# Substitutions in a minibinder against a mycobacterial barstar family protein

The target was a barstar family protein from Mycobacterium.

Target sequence: MRTIAGARTKTLDALFDAFAEAWHFPPWFGRNRDAFDDCMRDFDNLINTSTGKPPAPGYLTDITDAHLLLVEQPDLFPWFANTMPFYRDYYRDEASPPAAFGLLLSAPADQLHEVRERWLTVGIQIAAVSV

Starting binder sequence: RERERERERLRERLAEEFADEIFEYDDDDPELTRLLEEEIERIEEENGEGGVSFEGLEKIRDVMIDHYLDNVFQ

Predicted starting complex, target first:
């Protein structure tokens, strides 16, 4: 699983480092939002050349402490949040064969409501079964 | 009998909320965490590290919904 600690995503620069590590971005990654988008849309992400395993049928990313996502740069959160459904649709509609793109968000119980509301404020309903 | 109808109505409502592939869960729930980890391990054995199929996402959704419903309707 591509697991990213939300504590490592509090700023845009930290988020770039965390995703580059988890998603294995190339070392020349340009560290800007356009470069991030290029890397996330690269269908070579589905190829497992370094391990010799067959191509993945999709990817699942797990973000822990999700309440900390871009918490030090909150004006950037809508950009990040809106890219996730875009990548889901992009992989489903443009990959050949179609590929899955899923996102798991976890947080301590007392932060889950705030995570859900933060995404809802951007217009994205996240699925939750919580206490 | 009425309890089964109530469970089915709630399941239908939850399935609509889980129509999107962005999920949230309580990491203070150790049984749910265990069930998810077991399902994800099975998925990764089939698809590689971080790999998931559309069917795998549906199974993750089902783990979350069934766990919640089991707790509500013991």
């Amino acid at each position: 699983m591509r697991t990213i600690a939300g504590a490592r995503t509090k700023t845009l620069d930290a988020l770039f480092d965390a995703f580059a590590e988890a998603w294995h971005f190339p070392p020349w990654f340009g560290r800007n939002r356009d470069a991030f988008d290029d890397c996330m849309r690269d269908f070579d992400n589905l190829i497992n050349t370094s391990t010799g395993k067959p191509p993945a049928p999709g990817y699942l990313t797990d973000i822990t402490d999700a309440h900390l996502l871009l918490v030090e740069q909150p004006d950037l959160f809508p950009w990040f949040a809106n890219t996730m459904p875009f990548y889901r649709d992009y992989y489903r509609d443009e990959a050949s064969p179609p590929a899955a793109f899923g996102l798991l968000l976890s947080a301590p119980a007392d932060q889950l409501h705030e995570v859900r509301e933060r995404w809802l404020t951007v217009g994205i309903q996240i699925a939750a079964v919580s206490v | 009998r009425e309890r089964e109808r109530e469970r089915e109505r709630l399941r239908e409502r939850l399935a609509e909320e889980f129509a999107d592939e962005i999920f949230e869960y309580d990491d203070d729930d150790p049984e749910l965490t265990r069930l998810l980890e077991e399902e994800i391990e099975r998925i990764e054995e089939e698809n590689g590290e971080g790999g998931v199929s559309f069917e795998g996402l549906e199974k993750i959704r089902d783990v979350m919904i069934d766990h919640y419903l089991d707790n509500v309707f013991q």

Every structure here, and every verdict on whether a change helped, hurt or preserved binding, was computed rather than measured.

## p.Phe18Met/p.Ser53Ile/p.Tyr68Val

With p.Phe18Met/p.Ser53Ile/p.Tyr68Val, binding was predicted to be far poorer than for the starting design, our first incumbent. The binder's helical Phe18 and Tyr68 had both rested on target Val129, and its loop residue Ser53 on target Pro57. The mutant could not be placed reliably, so no contacts showed which substitution was responsible.

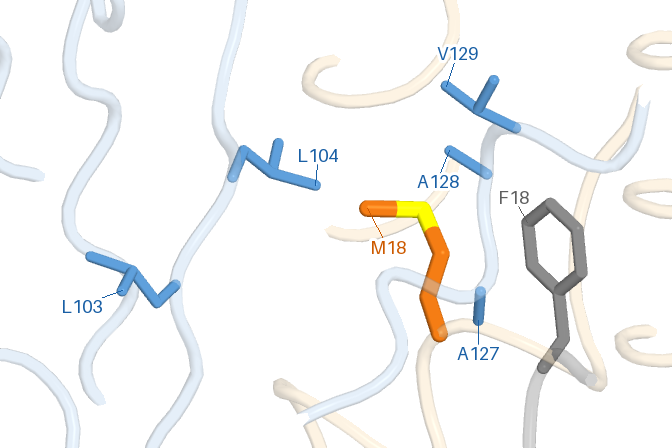
Here p.Phe18Met is shown near target Ala127, Ala128 and Val129, with the old side chain gray, the new one orange and target residues blue. Throughout, dashed lines are the polar contacts of just the one model drawn; only those that persist from model to model count as bonds in the text.

## p.Glu24Tyr/p.Asp27Ser

Compared with the incumbent, the binder carrying p.Glu24Tyr/p.Asp27Ser showed a predicted gain in affinity, and both substitutions were kept. In the binder's strand, Tyr24 retained the glutamate's contacts, reached target Leu105, Ser106, Ala107 and Val115, and hydrogen-bonded to the backbone of target Leu112. Just past the strand, Ser27 added a hydrogen bond to the backbone of target Ala107. Shedding charge beside this largely nonpolar surface may have helped at either position.

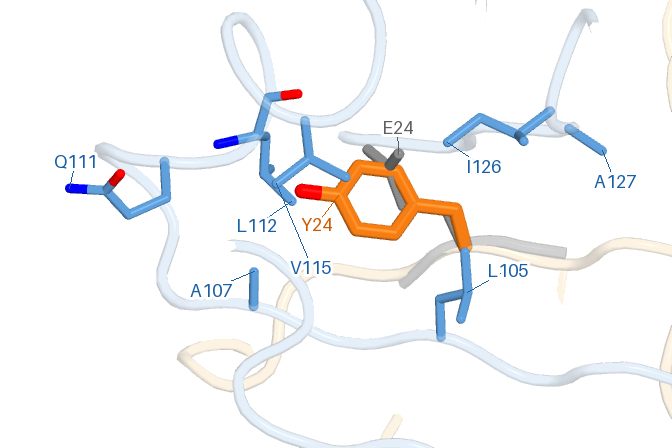
The site of p.Glu24Tyr, with target Leu105, Leu112, Val115 and Ile126.

## p.Phe23Trp/p.Asp28Pro/p.Phe54Leu

Next came p.Phe23Trp/p.Asp28Pro/p.Phe54Leu, predicted to be looser than the incumbent. Binder Trp23 preserved the strand contacts, but Pro28, lacking an amide hydrogen, lost the hydrogen bond to target Ala109. In the binder's third helix, Leu54 no longer reached target Arg92. The costs could not be separated, and the mutant was dropped.

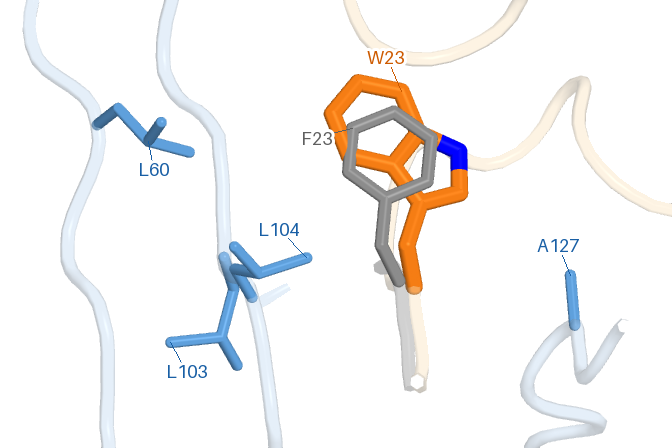
A view of p.Phe23Trp beside target Leu103 and Leu104.

## p.Tyr25Val/p.Asp28Glu/p.Gly51Val

Judged against the incumbent, the p.Tyr25Val/p.Asp28Glu/p.Gly51Val mutant had a looser modelled hold. Binder Val25 kept the strand's backbone pairing but stopped packing against target Leu105, and binder Glu28 lost target Ala109. In the loop before the binder's third helix, Val51 settled against target Ala56, Pro57 and Tyr59, so new nonpolar contacts were no guarantee of improvement.

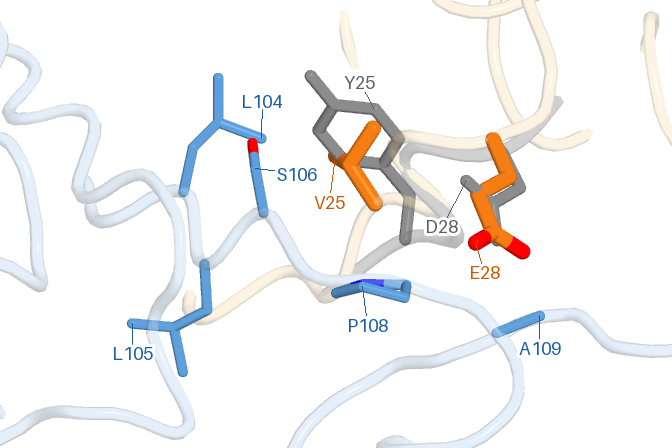
The pair p.Tyr25Val/p.Asp28Glu, with target Leu104, Leu105, Pro108 and Ala109.

## p.Glu16Arg/p.Asn71Lys

For p.Glu16Arg/p.Asn71Lys, computed binding held steady. Neither of these binder helix positions touched the target consistently, before or after, which probably explained why their charge mattered little. As with every tie, the incumbent stayed.

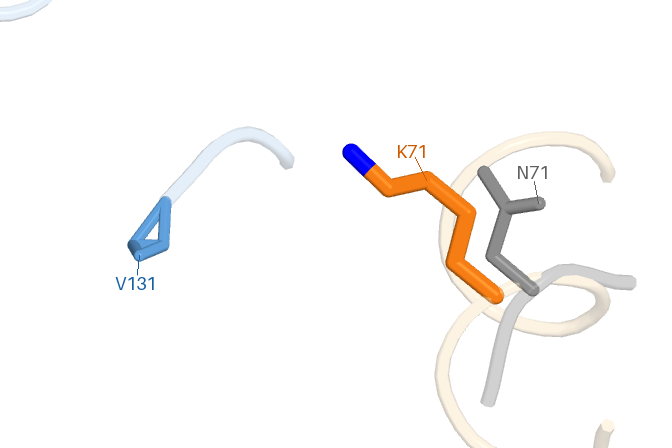
The site of p.Asn71Lys, with target Val131.

## p.Glu21Arg/p.Phe54Asn/p.Leu57His

Once p.Glu21Arg/p.Phe54Asn/p.Leu57His was made, binding was expected to be poorer. Binder Phe54 had spanned target Arg92, Pro98, Ala99 and Ala100, whereas asparagine reached only Ala100. Binder His57 gained a hydrogen bond to the backbone of target Tyr59, and binder Arg21 lay against the like-charged target Arg88. Lost aromatic packing, a partly buried polar group or repulsion could each have contributed.

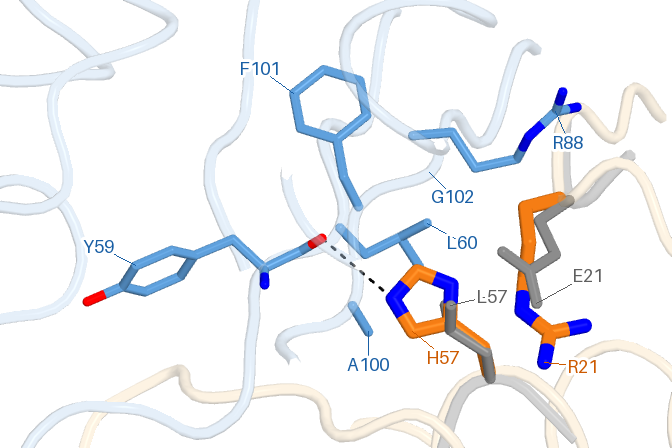
A view of p.Glu21Arg/p.Leu57His with target Tyr59, Arg88 and Phe101.

## p.Ser53Tyr/p.Tyr68Val

Relative to the incumbent, p.Ser53Tyr/p.Tyr68Val showed a large predicted loss of affinity. The original residues had touched target Pro57 and Val129, respectively, but the mutant gave no trustworthy complex. Like the first mutant, it combined a bulkier binder residue 53 with valine at 68.

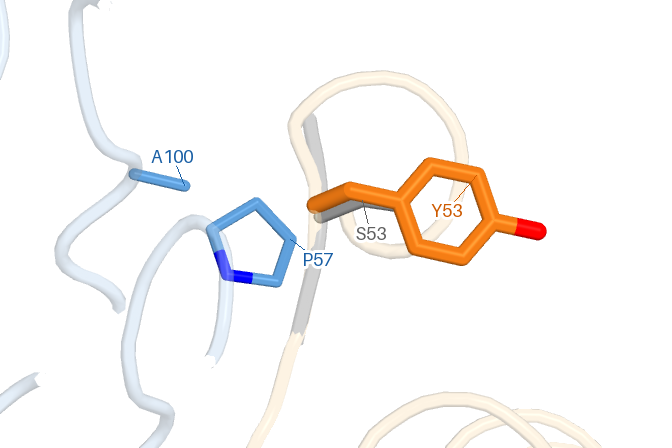
The site of p.Ser53Tyr, with target Pro57 and Ala100.

## p.Ile22Phe/p.Glu49Lys/p.Val52Ala

Then came p.Ile22Phe/p.Glu49Lys/p.Val52Ala, predicted to be about level with the incumbent. In the binder's strand, Phe22 traded target Leu105 for Met84 and Arg88. In its loop, Lys49 only grazed target Met1, while Ala52 lost target Leu60 but kept its backbone bond to target Gly58. Gains and losses may have cancelled.

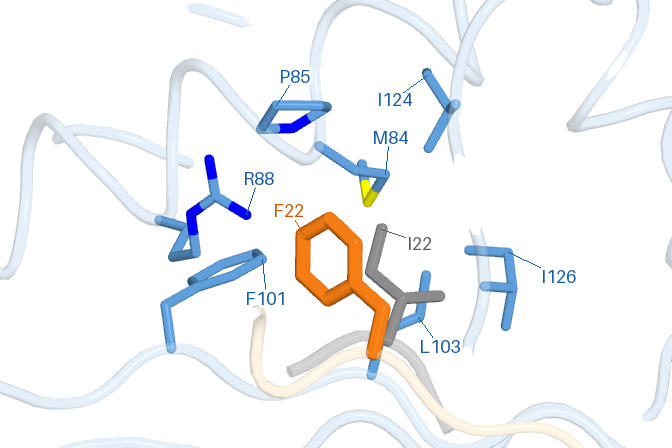
A view of p.Ile22Phe among target Met84, Pro85, Arg88 and Leu103.

## p.Glu49Leu/p.Asn71Thr

Set against the incumbent, the modelled hold of p.Glu49Leu/p.Asn71Thr was neither firmer nor looser. Binder residue 49 moved from target Met1 to Asn48, and binder Gly50 switched its backbone bond from target Leu60 to Met1, suggesting an adaptable stretch of loop. Binder residue 71 still made no lasting contact.

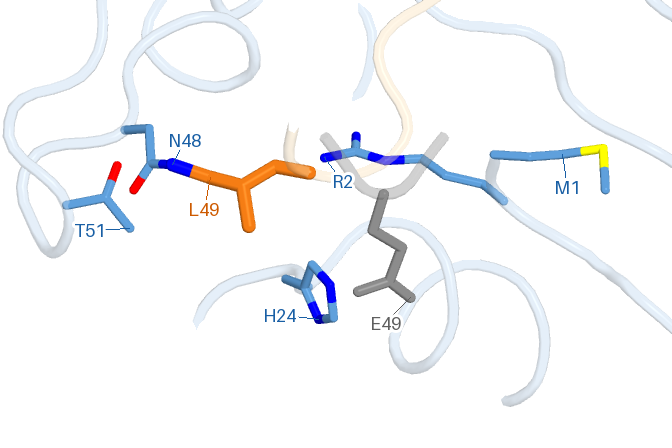
The site of p.Glu49Leu, with target Met1 and Asn48.

## p.Asp28Arg/p.Phe54Tyr

With p.Asp28Arg/p.Phe54Tyr, predicted binding stayed about the same. Binder Arg28 kept target Pro108 but let go of Ala109. Binder Tyr54 lost target Arg92, yet still covered target Pro98 through Ala100 and hydrogen-bonded to the Ala99 backbone. Since leucine and asparagine there had appeared in poorer mutants, an aromatic ring may have mattered more than the arginine contact.

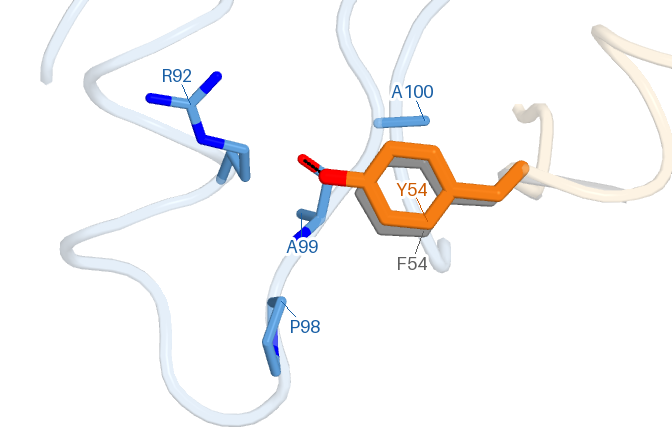
A view of p.Phe54Tyr beside target Arg92, Pro98, Ala99 and Ala100.

## p.Glu45Phe/p.Ser53Gly/p.Tyr68Val

With p.Glu45Phe/p.Ser53Gly/p.Tyr68Val in place, binding was expected to be comparable. Phe45, in the binder's second helix, found no stable partner, binder Gly53 only brushed target Pro57, and binder Val68 still met target Val129. Because valine was tolerated here, suspicion for the two earlier large losses shifted toward bulk at binder position 53.

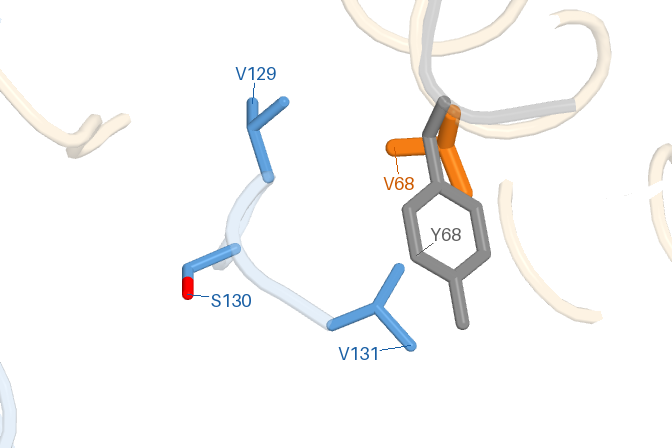
The site of p.Tyr68Val, with target Val129, Ser130 and Val131.

## p.Ile22Val/p.Val52Trp/p.Tyr68Trp

Compared with the incumbent, p.Ile22Val/p.Val52Trp/p.Tyr68Trp showed a computed loss of affinity. The shorter binder Val22 no longer reached target Pro85, while binder Trp68 stayed on target Val129. Binder Trp52 exchanged target Tyr59 for Met1, and the binder's second helix lost contacts with target Pro57 and Leu60, perhaps because the large ring wedged it away.

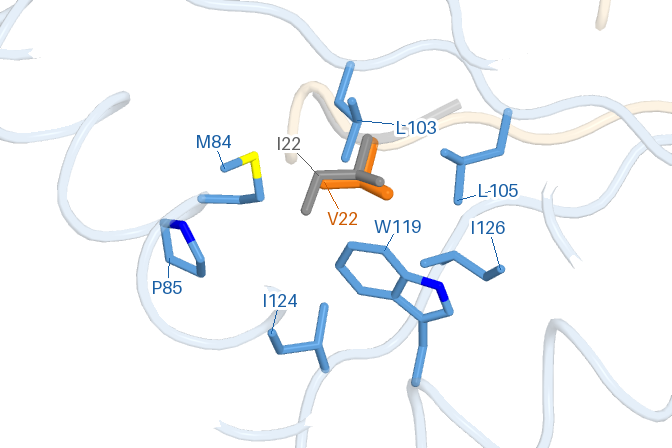
A view of p.Ile22Val among target Pro85, Leu103, Leu105 and Ile126.

## p.Glu21Gly/p.Tyr24Thr/p.Glu49Gly

The p.Glu21Gly/p.Tyr24Thr/p.Glu49Gly mutant was predicted to be practically indistinguishable from the incumbent. Binder Gly21 kept its backbone bond to target Leu103, while binder Gly49 lost target Met1. Binder Thr24 gave up target Leu112 and Val115, among others, but met target Arg116 and hydrogen-bonded to the Leu105 backbone. A ring at that position thus seemed dispensable, possibly because threonine is also uncharged and suits strands.

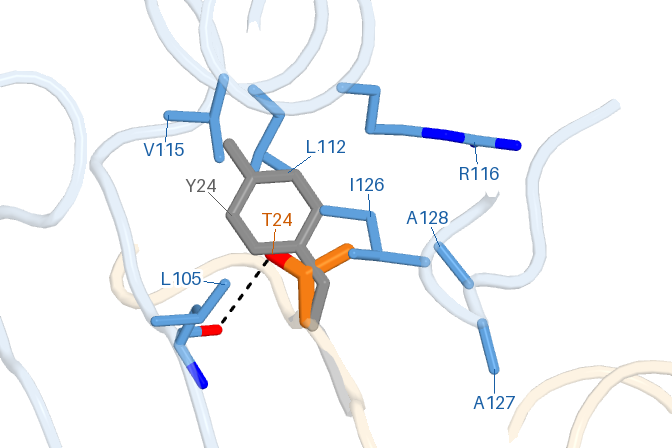
The site of p.Tyr24Thr, with target Leu105, Leu112, Arg116 and Ile126.

## p.Asp28Glu/p.Gly51Lys

Judged against the incumbent, p.Asp28Glu/p.Gly51Lys had a firmer predicted hold, and it took over. Where glycine had hardly touched the target, binder Lys51 hydrogen-bonded to target Asn48 and leaned on Ala56, despite the positive target Lys53 nearby. Binder Glu28 kept target Pro108 and the hydrogen bond to Ala109. The new contacts pointed toward the lysine, though it was never tested alone.

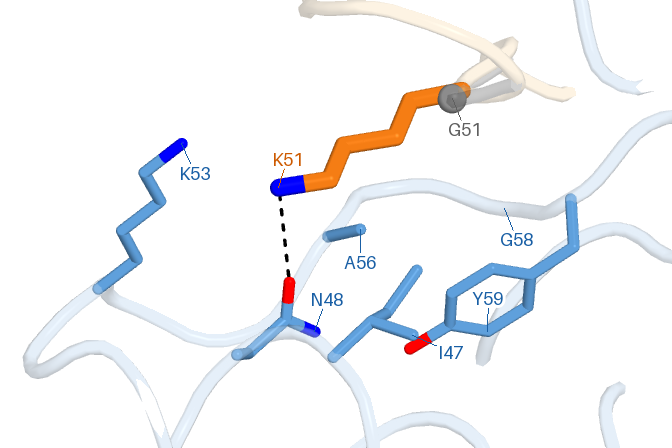
A view of p.Gly51Lys with target Asn48, Lys53 and Ala56.

## p.Glu49Asn/p.Val52Ser/p.Ile60Glu

For p.Glu49Asn/p.Val52Ser/p.Ile60Glu, computed binding deteriorated sharply, and no dependable arrangement emerged. Binder Glu49 had touched target Met1, binder Val52 had covered target Tyr59 and Leu60, and binder Ile60, in the third helix, had skimmed that same leucine. Polar and charged groups may have been ill suited to this hydrophobic patch.

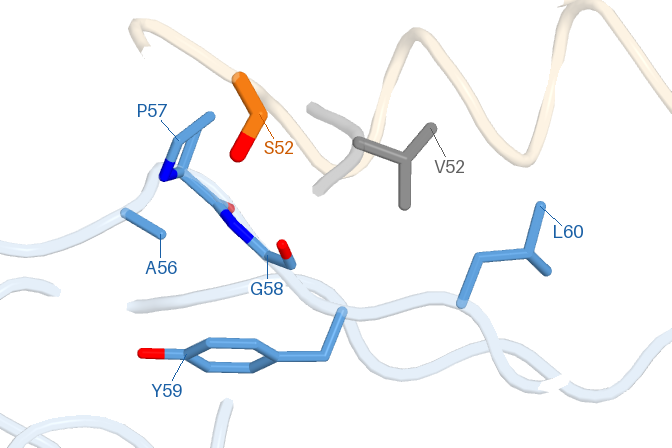
The site of p.Val52Ser, overlaid on the incumbent's pose, with target Gly58, Tyr59 and Leu60.

## p.Glu21Val/p.Val52Leu

When p.Glu21Val/p.Val52Leu was introduced, binding was predicted to be far poorer. Both residues kept their contacts, with binder Val21 adding target Phe101 and Gly102, and binder Leu52 adding packing against target Gly58. Hydrogen bonds from binder Asp20 to target Arg88 and from binder Glu28 to target Ala109 disappeared, but the contacts did not explain so large a drop.

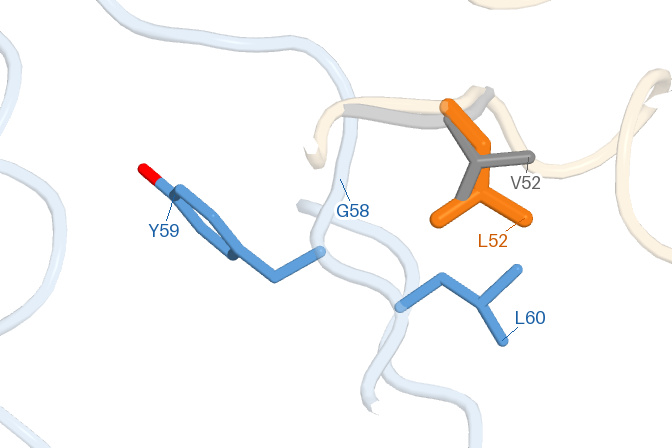
A view of p.Val52Leu beside target Gly58, Tyr59 and Leu60.

## p.Phe18Ser/p.Glu49Asp/p.Lys51Leu

Beside the incumbent, p.Phe18Ser/p.Glu49Asp/p.Lys51Leu showed a modelled loss of affinity. Binder Ser18 could not reach target Val129, and binder Asp49 scarcely met target Met1. Binder Leu51 surrendered the hydrogen bond to target Asn48 and sat against Ala56, Pro57 and Tyr59, as valine had earlier. Losing either the aromatic ring or that polar link could have been costly.

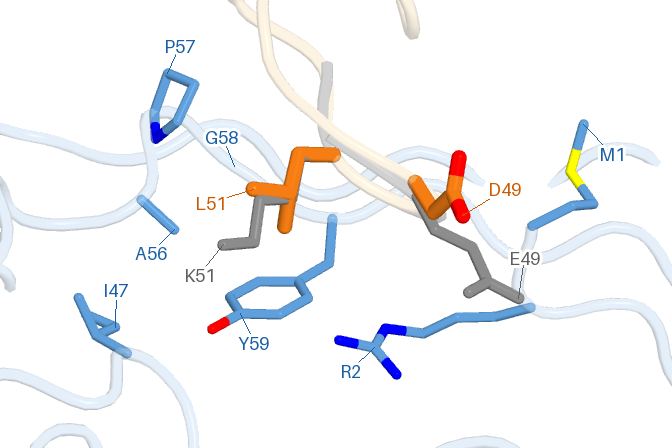
The pair p.Glu49Asp/p.Lys51Leu, with target Met1, Ala56, Pro57 and Tyr59.

## p.Ala15Val/p.Phe23Trp/p.Asp26Asn

Next was p.Ala15Val/p.Phe23Trp/p.Asp26Asn, predicted to be tighter and carried forward. Val15, in the binder's first helix, had no persistent target contact. In its strand, Trp23 kept the backbone bonds to target Leu103 and Leu105 but left Leu104, and Asn26 reproduced the aspartate's contacts with target Ala109 and Leu112. Removing a charge there may have helped, but the contacts gave no clear explanation.

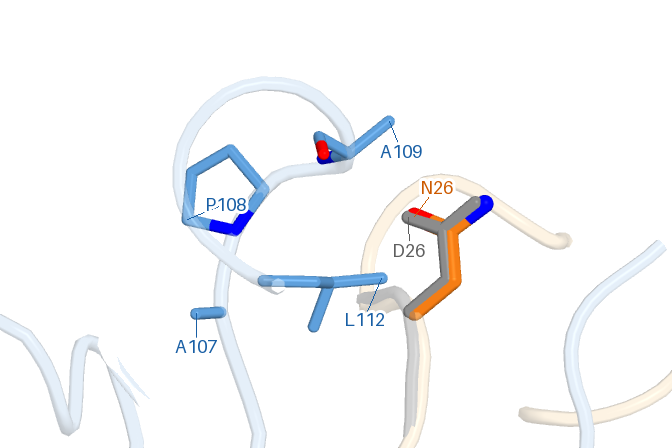
The site of p.Asp26Asn, with target Ala109 and Leu112.

## p.Glu21Pro/p.Ile22Leu/p.Glu49Pro

Against the incumbent, the computed hold of p.Glu21Pro/p.Ile22Leu/p.Glu49Pro was firmer, and all three substitutions stayed. Binder Pro21 kept its backbone bond to target Leu103 and nestled against Arg88 and Gly102, while binder Asp20 regained a salt bridge to target Arg88 that the incumbent had lost. Yet binder Leu22 shed target Pro85, Trp119 and Ile126, and binder Pro49 lost a salt bridge to target Arg2. The prolines may have compensated by stiffening their loops.

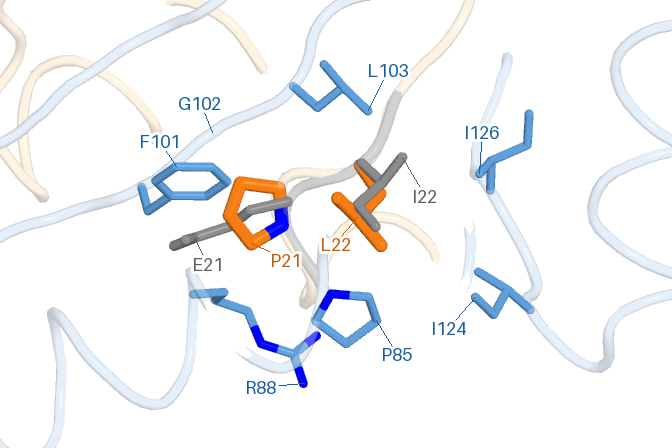
A view of p.Glu21Pro/p.Ile22Leu with target Pro85, Arg88, Gly102 and Leu103.

## The accumulated substitutions and what the target favored

That last mutant was the best overall, predicted to bind far better than the start, with a confidently modelled interface.

Final binder sequence: RERERERERLRERLVEEFADPLWYYNSEDPELTRLLEEEIERIEEENGPGKVSFEGLEKIRDVMIDHYLDNVFQ

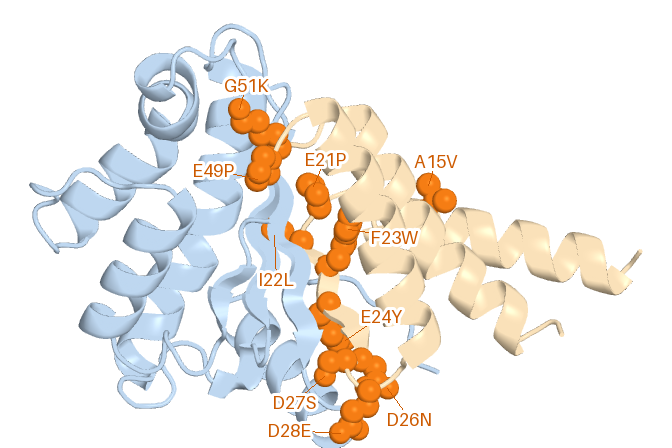
The whole final complex, with the target pale blue, the binder pale orange and side chains that differ from the start as orange spheres.

The predictions favored a binder whose residues 21 to 27 paired through their backbone with target Leu103, Leu105, Ala107 and Ala127. Because substitutions always came in groups, the side-chain preferences remained inferences. Along that stretch they pointed to proline at 21, aromatic residues at 23 and 25, tyrosine or threonine at 24, and neutral polar residues in place of aspartate at 26 and 27. Nearby, binder Asp20 met target Arg88, and binder Leu14, Phe18 and Tyr68 gave target Val129 a hydrophobic cover.

Elsewhere on the binder, the predictions favored lysine at 51 reaching target Asn48, a compact nonpolar residue at 52 by target Tyr59 and Leu60, a small residue at 53 by target Pro57, and an aromatic ring at 54 over target Ala99 and Ala100. Binder positions 16, 49 and 71 seemed permissive. The choices to avoid, each seen only in mutants predicted to bind less well, were replacing Phe18, valine or leucine at 51, a larger or polar residue at 52, bulk at 53, a nonaromatic residue at 54, and glutamate at 60.